# Nanobody design against a Flavobacterium peptidylprolyl isomerase

The target is a peptidylprolyl isomerase from Flavobacterium, possibly a single domain of it.

Target sequence: MSHFFWNKAKINLDLIPQTINPLKMKRILAIFVLFFAFGLSSYAQERNENFVTLAKKDSKDVVTLLQLGDKEEIDFFNLFYYKYDEQSKTSSDERKKVIANVITKKLEASLTAENFDKLKRNTALFERVIN

Starting nanobody, numbered sequentially along the chain: QVQLVESGGGLVQAGGSLRLSCAASGFNFFPLLAAWYRQAPGKEREWVAAIRGFGSTTRYADSVKGRFTISRDNAKNTVYLQMNSLKPEDTAVYYCNVGVYRVNLDLTNYWGQGTQVTVSA

In silico complex, binder last:
């Protein structure tokens, strides 16, 4: 793990010798900054708030229908978020059909056969979350 | 429990090729936001490539454009880095990184343990 900000001092010194863990304080701050700088440069800057809103509703409606928990809600939120993201990058009807098939296959693989059938029987919800 | 495992590293001569793999467990499907990073001895970890969604959006660091290709296999829950025309400067530990948005919208990053790539002159 890189510690790029360990030597970042305030204008003055930040250390009382007996306090010992100024390293821990600086490490915590530096680690958060480094993780955000490296991890977030690829991810957080590309988040679309409209897709977040839509994916939250889709995910909540599916887990509510199927009486599933928080882990499934997170997984389905991410699946539906990236559905909208992928759809936004194409005008092709053929590509949108491919995306819908990928979503359908991921739902089928992640749900029990009973739950997948229950989702499909709710035609309005099913069509909304795959398209 | 989430785990990321990189594989495919090794020793290769300059001009050669390697294919790195990143496999994930603990998800129902591989996270749809993934990246490769690398760290050479004595240097800072640097971003190499990223992939979003189902494979349609990729980005590359300038130092690897045209030589490296990031891809994913949705059926195998695996992300790949195809590295061609390798140079001694590509010698590093390569890390897989994935991002998952939690319901409260915080981004959580997961890192693998790394795989060594060594390119000899």

All structures and binding outcomes here come from computation, not measurement.

## 1. L33->F and V98->L

In the nanobody's CDR1, L33 rests against target Y43, while V98 in CDR3 has no consistent partner. The result is a predicted loss in binding. The mutant cannot be placed reliably on the target, and the two substitutions cannot be judged separately.

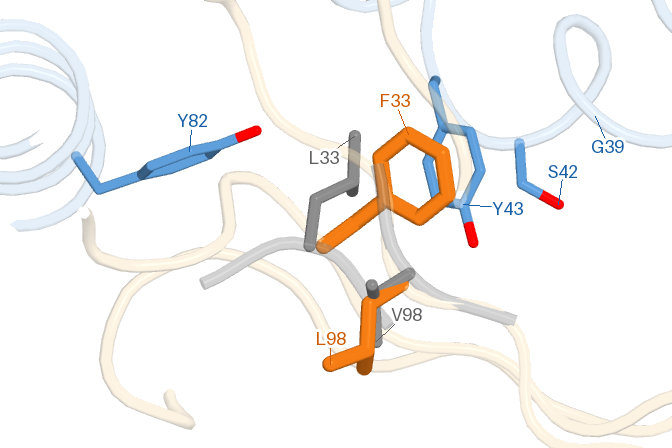
L33->F and V98->L laid onto the earlier pose near target G39, S42, Y43 and Y82, with old side chains gray, new ones orange and target residues blue. In every panel, a dashed line is a polar contact in that particular model; a bond that most other predictions lack is treated as absent in the text.

## 2. L33->I

Binder L33, next to target Y43, changes alone to its isomer. This brings a predicted loss, with no dependable pose. Isoleucine is just as hydrophobic but branches closer to the backbone, which may suit this site poorly.

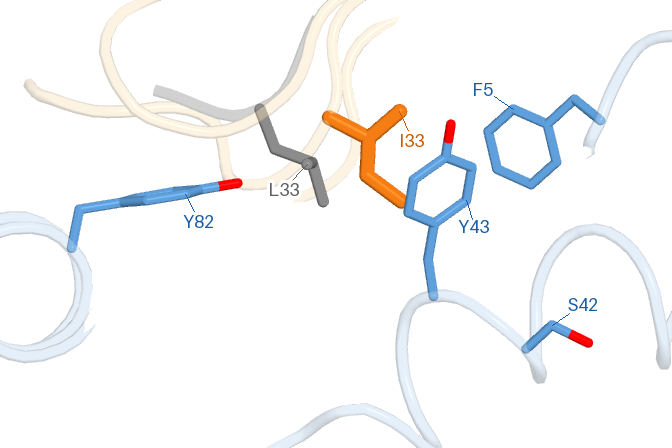
L33->I with target F5, S42, Y43 and Y82.

## 3. L105->F and N109->Q

In CDR3, L105 contacts target V52 and hydrogen-bonds through its backbone to R47; N109 only grazes target G39 and Y43. A predicted gain makes this mutant the best design so far.

F105 keeps the backbone bond and now lies against target K56 and F77, while Q109 stays peripheral. Binder Y101 trades target R47 for Y81 and Y82, and binder N28 leaves target S110. Better aromatic packing is a plausible cause, though neither substitution is tested alone.

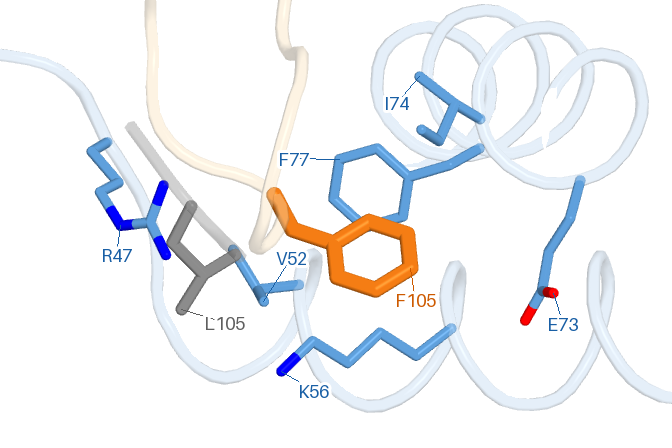
L105->F with target R47, V52, K56, E73, I74 and F77.

## 4. Y101->F

CDR3 residue Y101 sits against target F77, N78, Y81 and Y82, with a backbone hydrogen bond to N78. Predicted binding is essentially unchanged, and the substitution is not adopted here. F101 keeps all these contacts, so the hydroxyl appears dispensable.

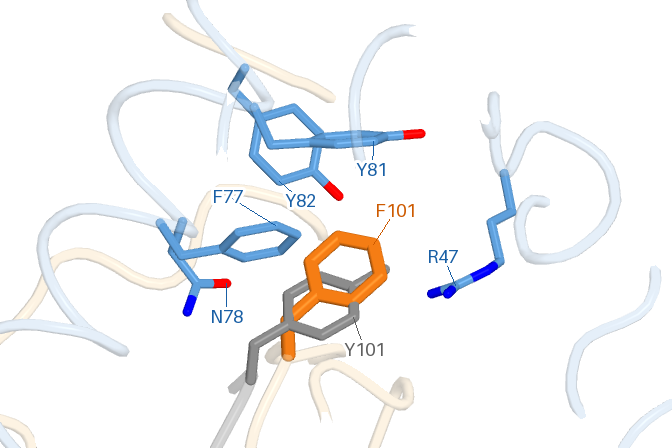
Y101->F with target R47, F77, N78, Y81 and Y82.

## 5. A35->T and Y101->M

A35 in CDR1 touches target Y43, and binder Y101 covers the largely aromatic patch from target F77 to Y82. The predicted loss is large, and the pose becomes uncertain. Flexible methionine may be a poor replacement for a flat ring, but the bulkier T35 could also be responsible.

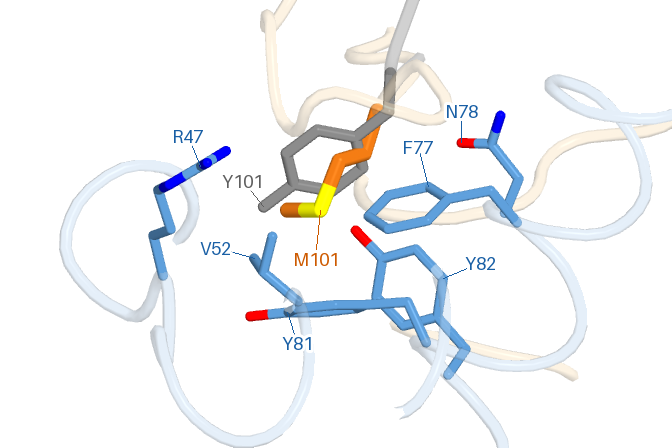
Y101->M laid onto the earlier pose, with target R47, V52, F77, N78, Y81 and Y82.

## 6. G53->A and L107->N

G53 in CDR2 lies at the fringe of target Y82 and E86, and L107 in CDR3 contacts target A44. Together the substitutions cause a large predicted loss. No trustworthy pose emerges. Alanine may restrict a turn that needs glycine, or asparagine may forfeit a useful nonpolar contact.

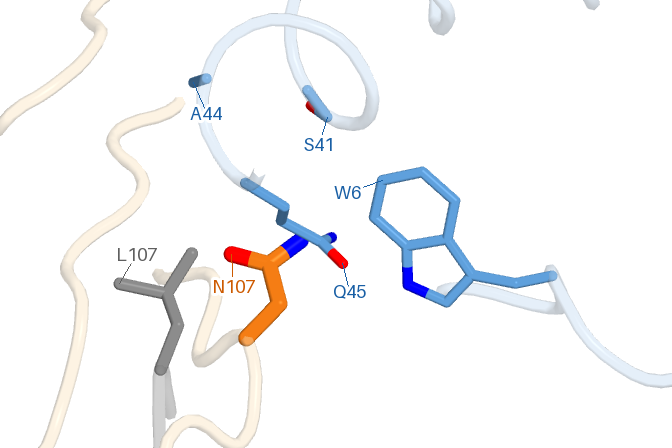
L107->N with target W6, S41, A44 and Q45.

## 7. Y101->F and D106->T

Binder Y101 contacts target F77, N78, Y81 and Y82, while D106 in CDR3 only brushes target R47. This time there is a predicted gain, and both substitutions join the best design so far.

F101 preserves the tyrosine's contacts, and T106 remains marginal to R47. Since Y101->F alone is neutral, the gain probably comes from D106->T or from the pairing. The contacts do not explain it.

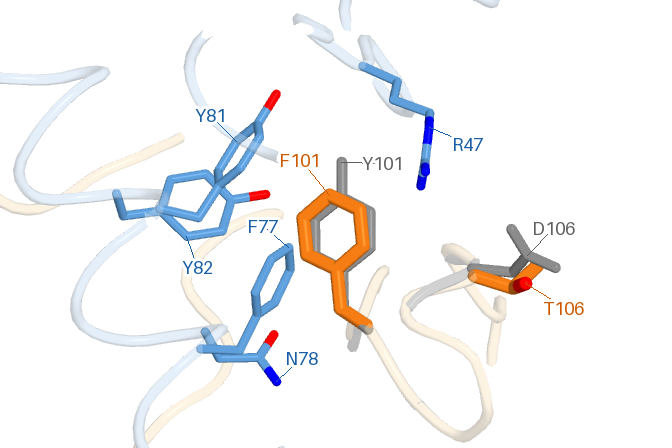
Y101->F and D106->T with target R47, F77, N78, Y81 and Y82.

## 8. R52->S

R52 in CDR2 forms salt bridges with target E46 and D85 and a hydrogen bond to the backbone of Y43, but it also lies near the positive charge of target K89. The mutant shows a large predicted gain and becomes the best design so far.

The nanobody repositions, and S52 hydrogen-bonds to target E86. Binder P31 gains contact with target L79, binder Y37 bonds to the backbone of target Y43, and the backbone of binder F54 bonds to target R95. Binder N28 and F54 release target D75 and L79, respectively. Removing a long, positive side chain near K89 probably permits a better overall fit, outweighing the lost salt bridges.

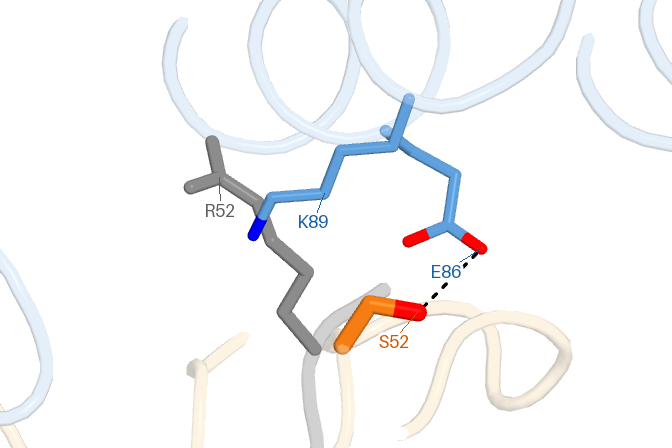
R52->S with target E86 and K89, the old binder laid onto the new pose.

## 9. F101->I

Binder F101 rests on target F77, N78, Y81 and Y82. Its replacement produces a large predicted loss and leaves the pose unresolved. Tyrosine and phenylalanine both work here, so the patch appears to need an aromatic ring; hydrophobicity alone seems insufficient.

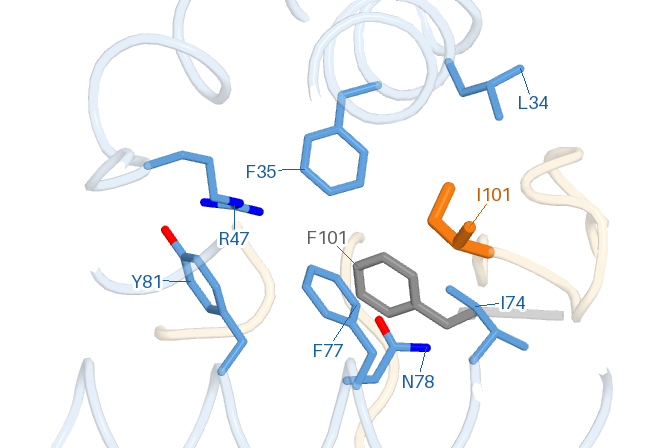
F101->I with target L34, F35, R47, I74, F77, N78 and Y81.

## 10. F30->L and F54->H

F30 in CDR1 contacts target L79, V102 and K106. F54 in CDR2 nestles among target Y82, K83, E86, I99, V102 and I103, with backbone bonds to E86 and R95. A large predicted loss follows.

In a shifted pose, L30 has no lasting contact, and H54 touches and hydrogen-bonds to only E86 and R95. Binder L32 and L33 pick up contacts around target A44 and Q45, but binder Y37 and S52 lose hydrogen bonds. The new contacts seem not to compensate for the nonpolar surface that the phenylalanines covered.

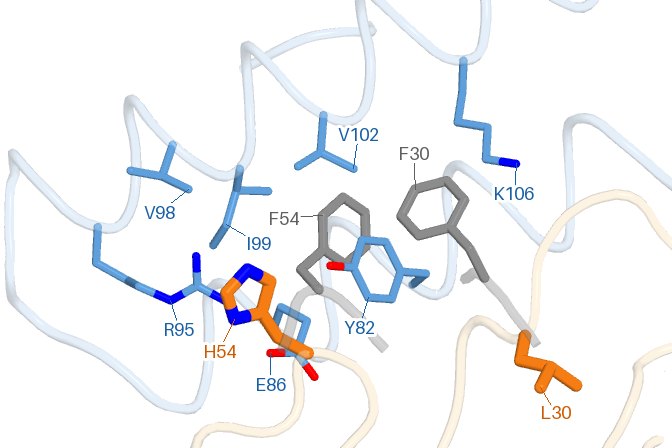
F54->H and F30->L with target Y82, E86, R95, V98, I99, V102 and K106.

## 11. S52->R and G53->R

Binder S52 hydrogen-bonds to target E86, which binder G53 only skims. The outcome is a large predicted loss, with no credible placement. Restoring R52 undoes the predicted gain of mutant 8, and another arginine may add crowding and repulsion near target K89, although its share is unknown.

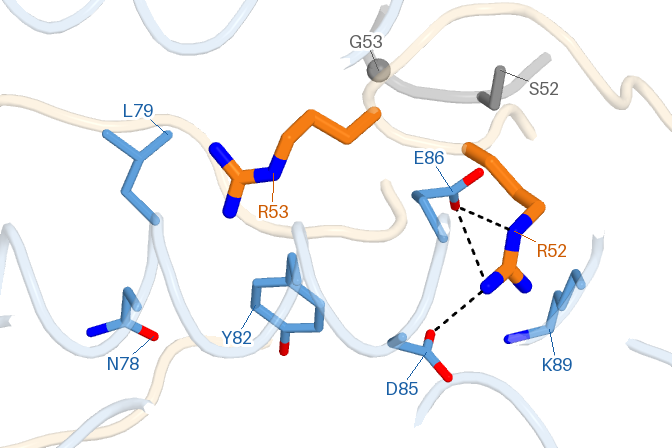
S52->R and G53->R with target N78, L79, Y82, D85, E86 and K89.

## 12. S52->T and G99->S

Binder S52 bonds to target E86, and the backbone of G99 in CDR3 bonds to target Y82. The pair gives a large predicted loss.

T52 still reaches E86, but S99 loses hold of the target and the pose moves. The backbones of binder F54 and S56 lose their bonds to target R95 and E86, respectively. Position 99 may need glycine's small size or flexibility, though threonine's extra methyl could contribute.

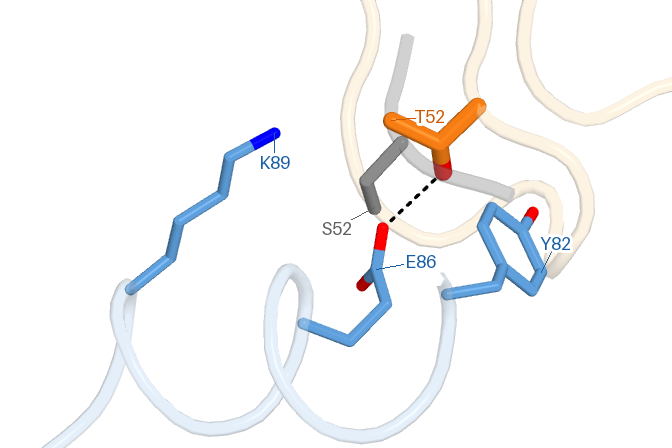
S52->T with target Y82, E86 and K89.

## 13. L33->I and L107->V

Binder L33 now lies against target Q45 and Y82, and binder L107 also touches Q45. The predicted loss is again large.

I33 retains only Y82, and V107 makes no regular contact. The pose shifts, breaking the same F54 and S56 backbone bonds as in mutant 12. Both new side chains branch near the backbone and may fall short of Q45. Isoleucine at 33 also gives a predicted loss alone in mutant 2.

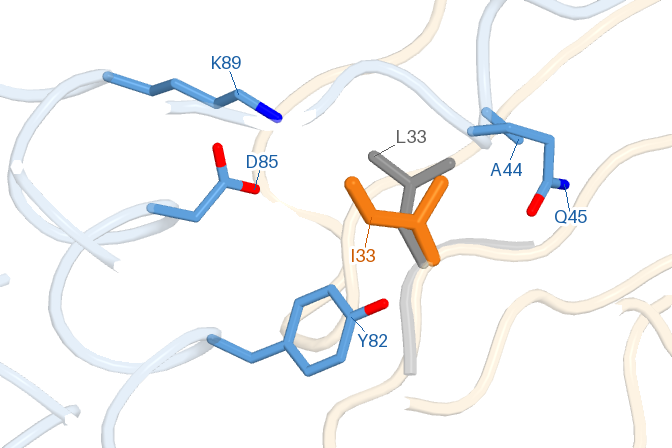
L33->I with target A44, Q45, Y82, D85 and K89.

## 14. L33->F

Binder L33, touching target Q45 and Y82, now takes a ring with no accompanying substitution. There is no appreciable predicted gain or loss, so leucine stays.

F33 keeps both contacts and adds target A44, while binder Y37 and F54 lose hydrogen bonds; these effects may cancel. The predicted loss in mutant 1 may therefore reflect V98->L or the earlier pose.

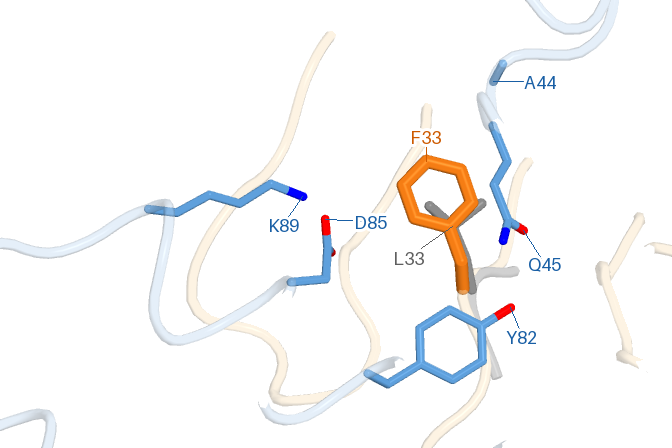
L33->F with target A44, Q45, Y82, D85 and K89.

## 15. F54->L and F101->D

Binder F54 occupies the pocket lined by target Y82, I99, V102 and I103, and binder F101 covers the patch from target F77 to Y82. The mutant suffers a large predicted loss and has no well-defined pose. A charged aspartate is probably ill-suited to the aromatic patch, and leucine may underfill the pocket, but their effects are not separated.

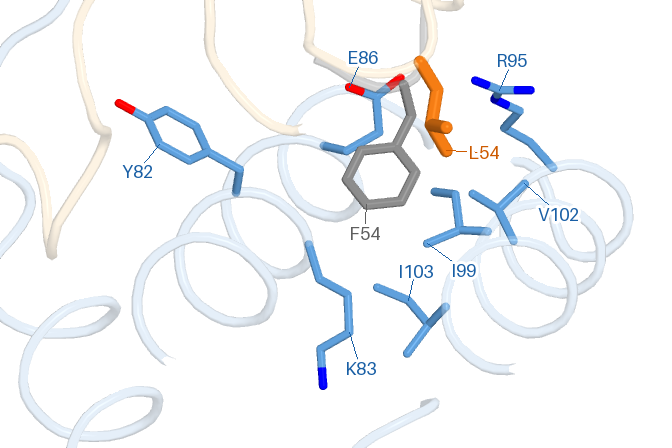
F54->L laid onto the earlier pose, with target Y82, K83, E86, R95, I99, V102 and I103.

## 16. F105->G and L107->K

Binder F105 contacts target K56, I74 and F77 and bonds through its backbone to R47, while binder L107 touches target Q45. This mutant registers a predicted loss.

G105 retains only the backbone bond, and K107 merely grazes target E46 and Y82. As the pose shifts, binder Y37 and S52 lose hydrogen bonds and binder F54 leaves target K83. Reduced nonpolar packing at either substituted position could account for the result.

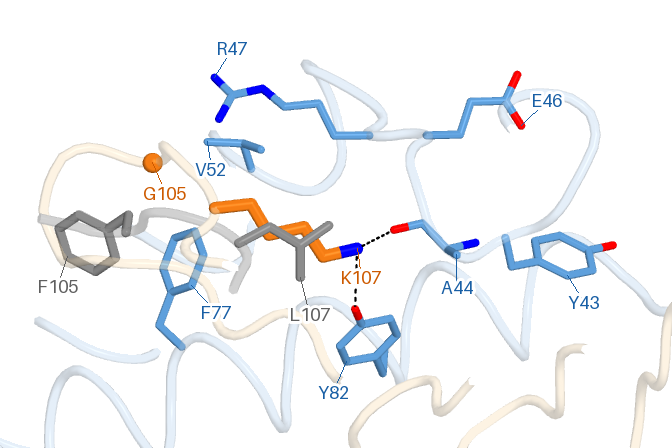
F105->G and L107->K with target Y43, A44, E46, R47, V52, F77 and Y82.

## The overall best design

Mutant 8 is the best overall, carrying R52->S, Y101->F, L105->F, D106->T and N109->Q. It has a confidently modelled interface and a large predicted gain over the starting nanobody.

Final sequence: QVQLVESGGGLVQAGGSLRLSCAASGFNFFPLLAAWYRQAPGKEREWVAAISGFGSTTRYADSVKGRFTISRDNAKNTVYLQMNSLKPEDTAVYYCNVGVFRVNFTLTQYWGQGTQVTVSA

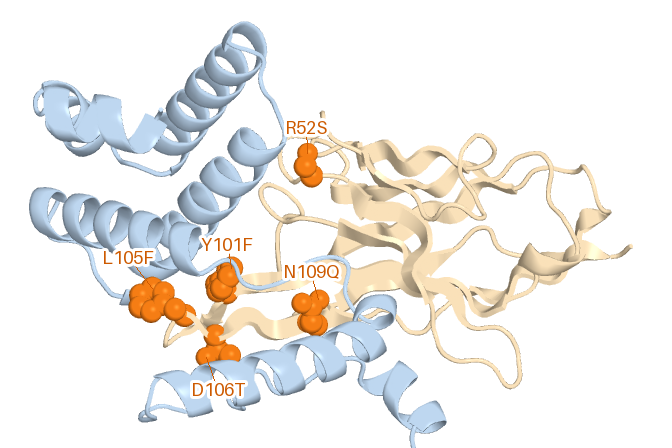
The final complex, with the target pale blue, the binder pale orange and side chains that differ from the start as orange spheres.

## What the target wants from a binder

The predictions favor aromatic side chains against the target's helices. The clearest case is binder position 101, where phenylalanine or tyrosine covers target F77, N78, Y81 and Y82. Binder F54 fills the pocket by target I99, V102 and I103, binder F30 covers target L79, V102 and K106, and binder F105 meets target K56, I74 and F77. The evidence for these three comes from paired substitutions and is less direct.

Near target E86 and K89, the predictions favor a small hydrogen-bonding serine at binder position 52, with binder S56 also bonding to target E86 and R95. Along the target's S42 to Q45 stretch, the model uses binder Y37 for hydrogen bonds to the backbone, and leucines at 33 and 107 for packing. Phenylalanine is tolerated at 33 in the final design.

The predictions argue against arginine at 52 despite its salt bridges, isoleucine at 33, and non-aromatic residues at 101. Binder G53 and G99 are best retained, though each is only replaced alongside another substitution.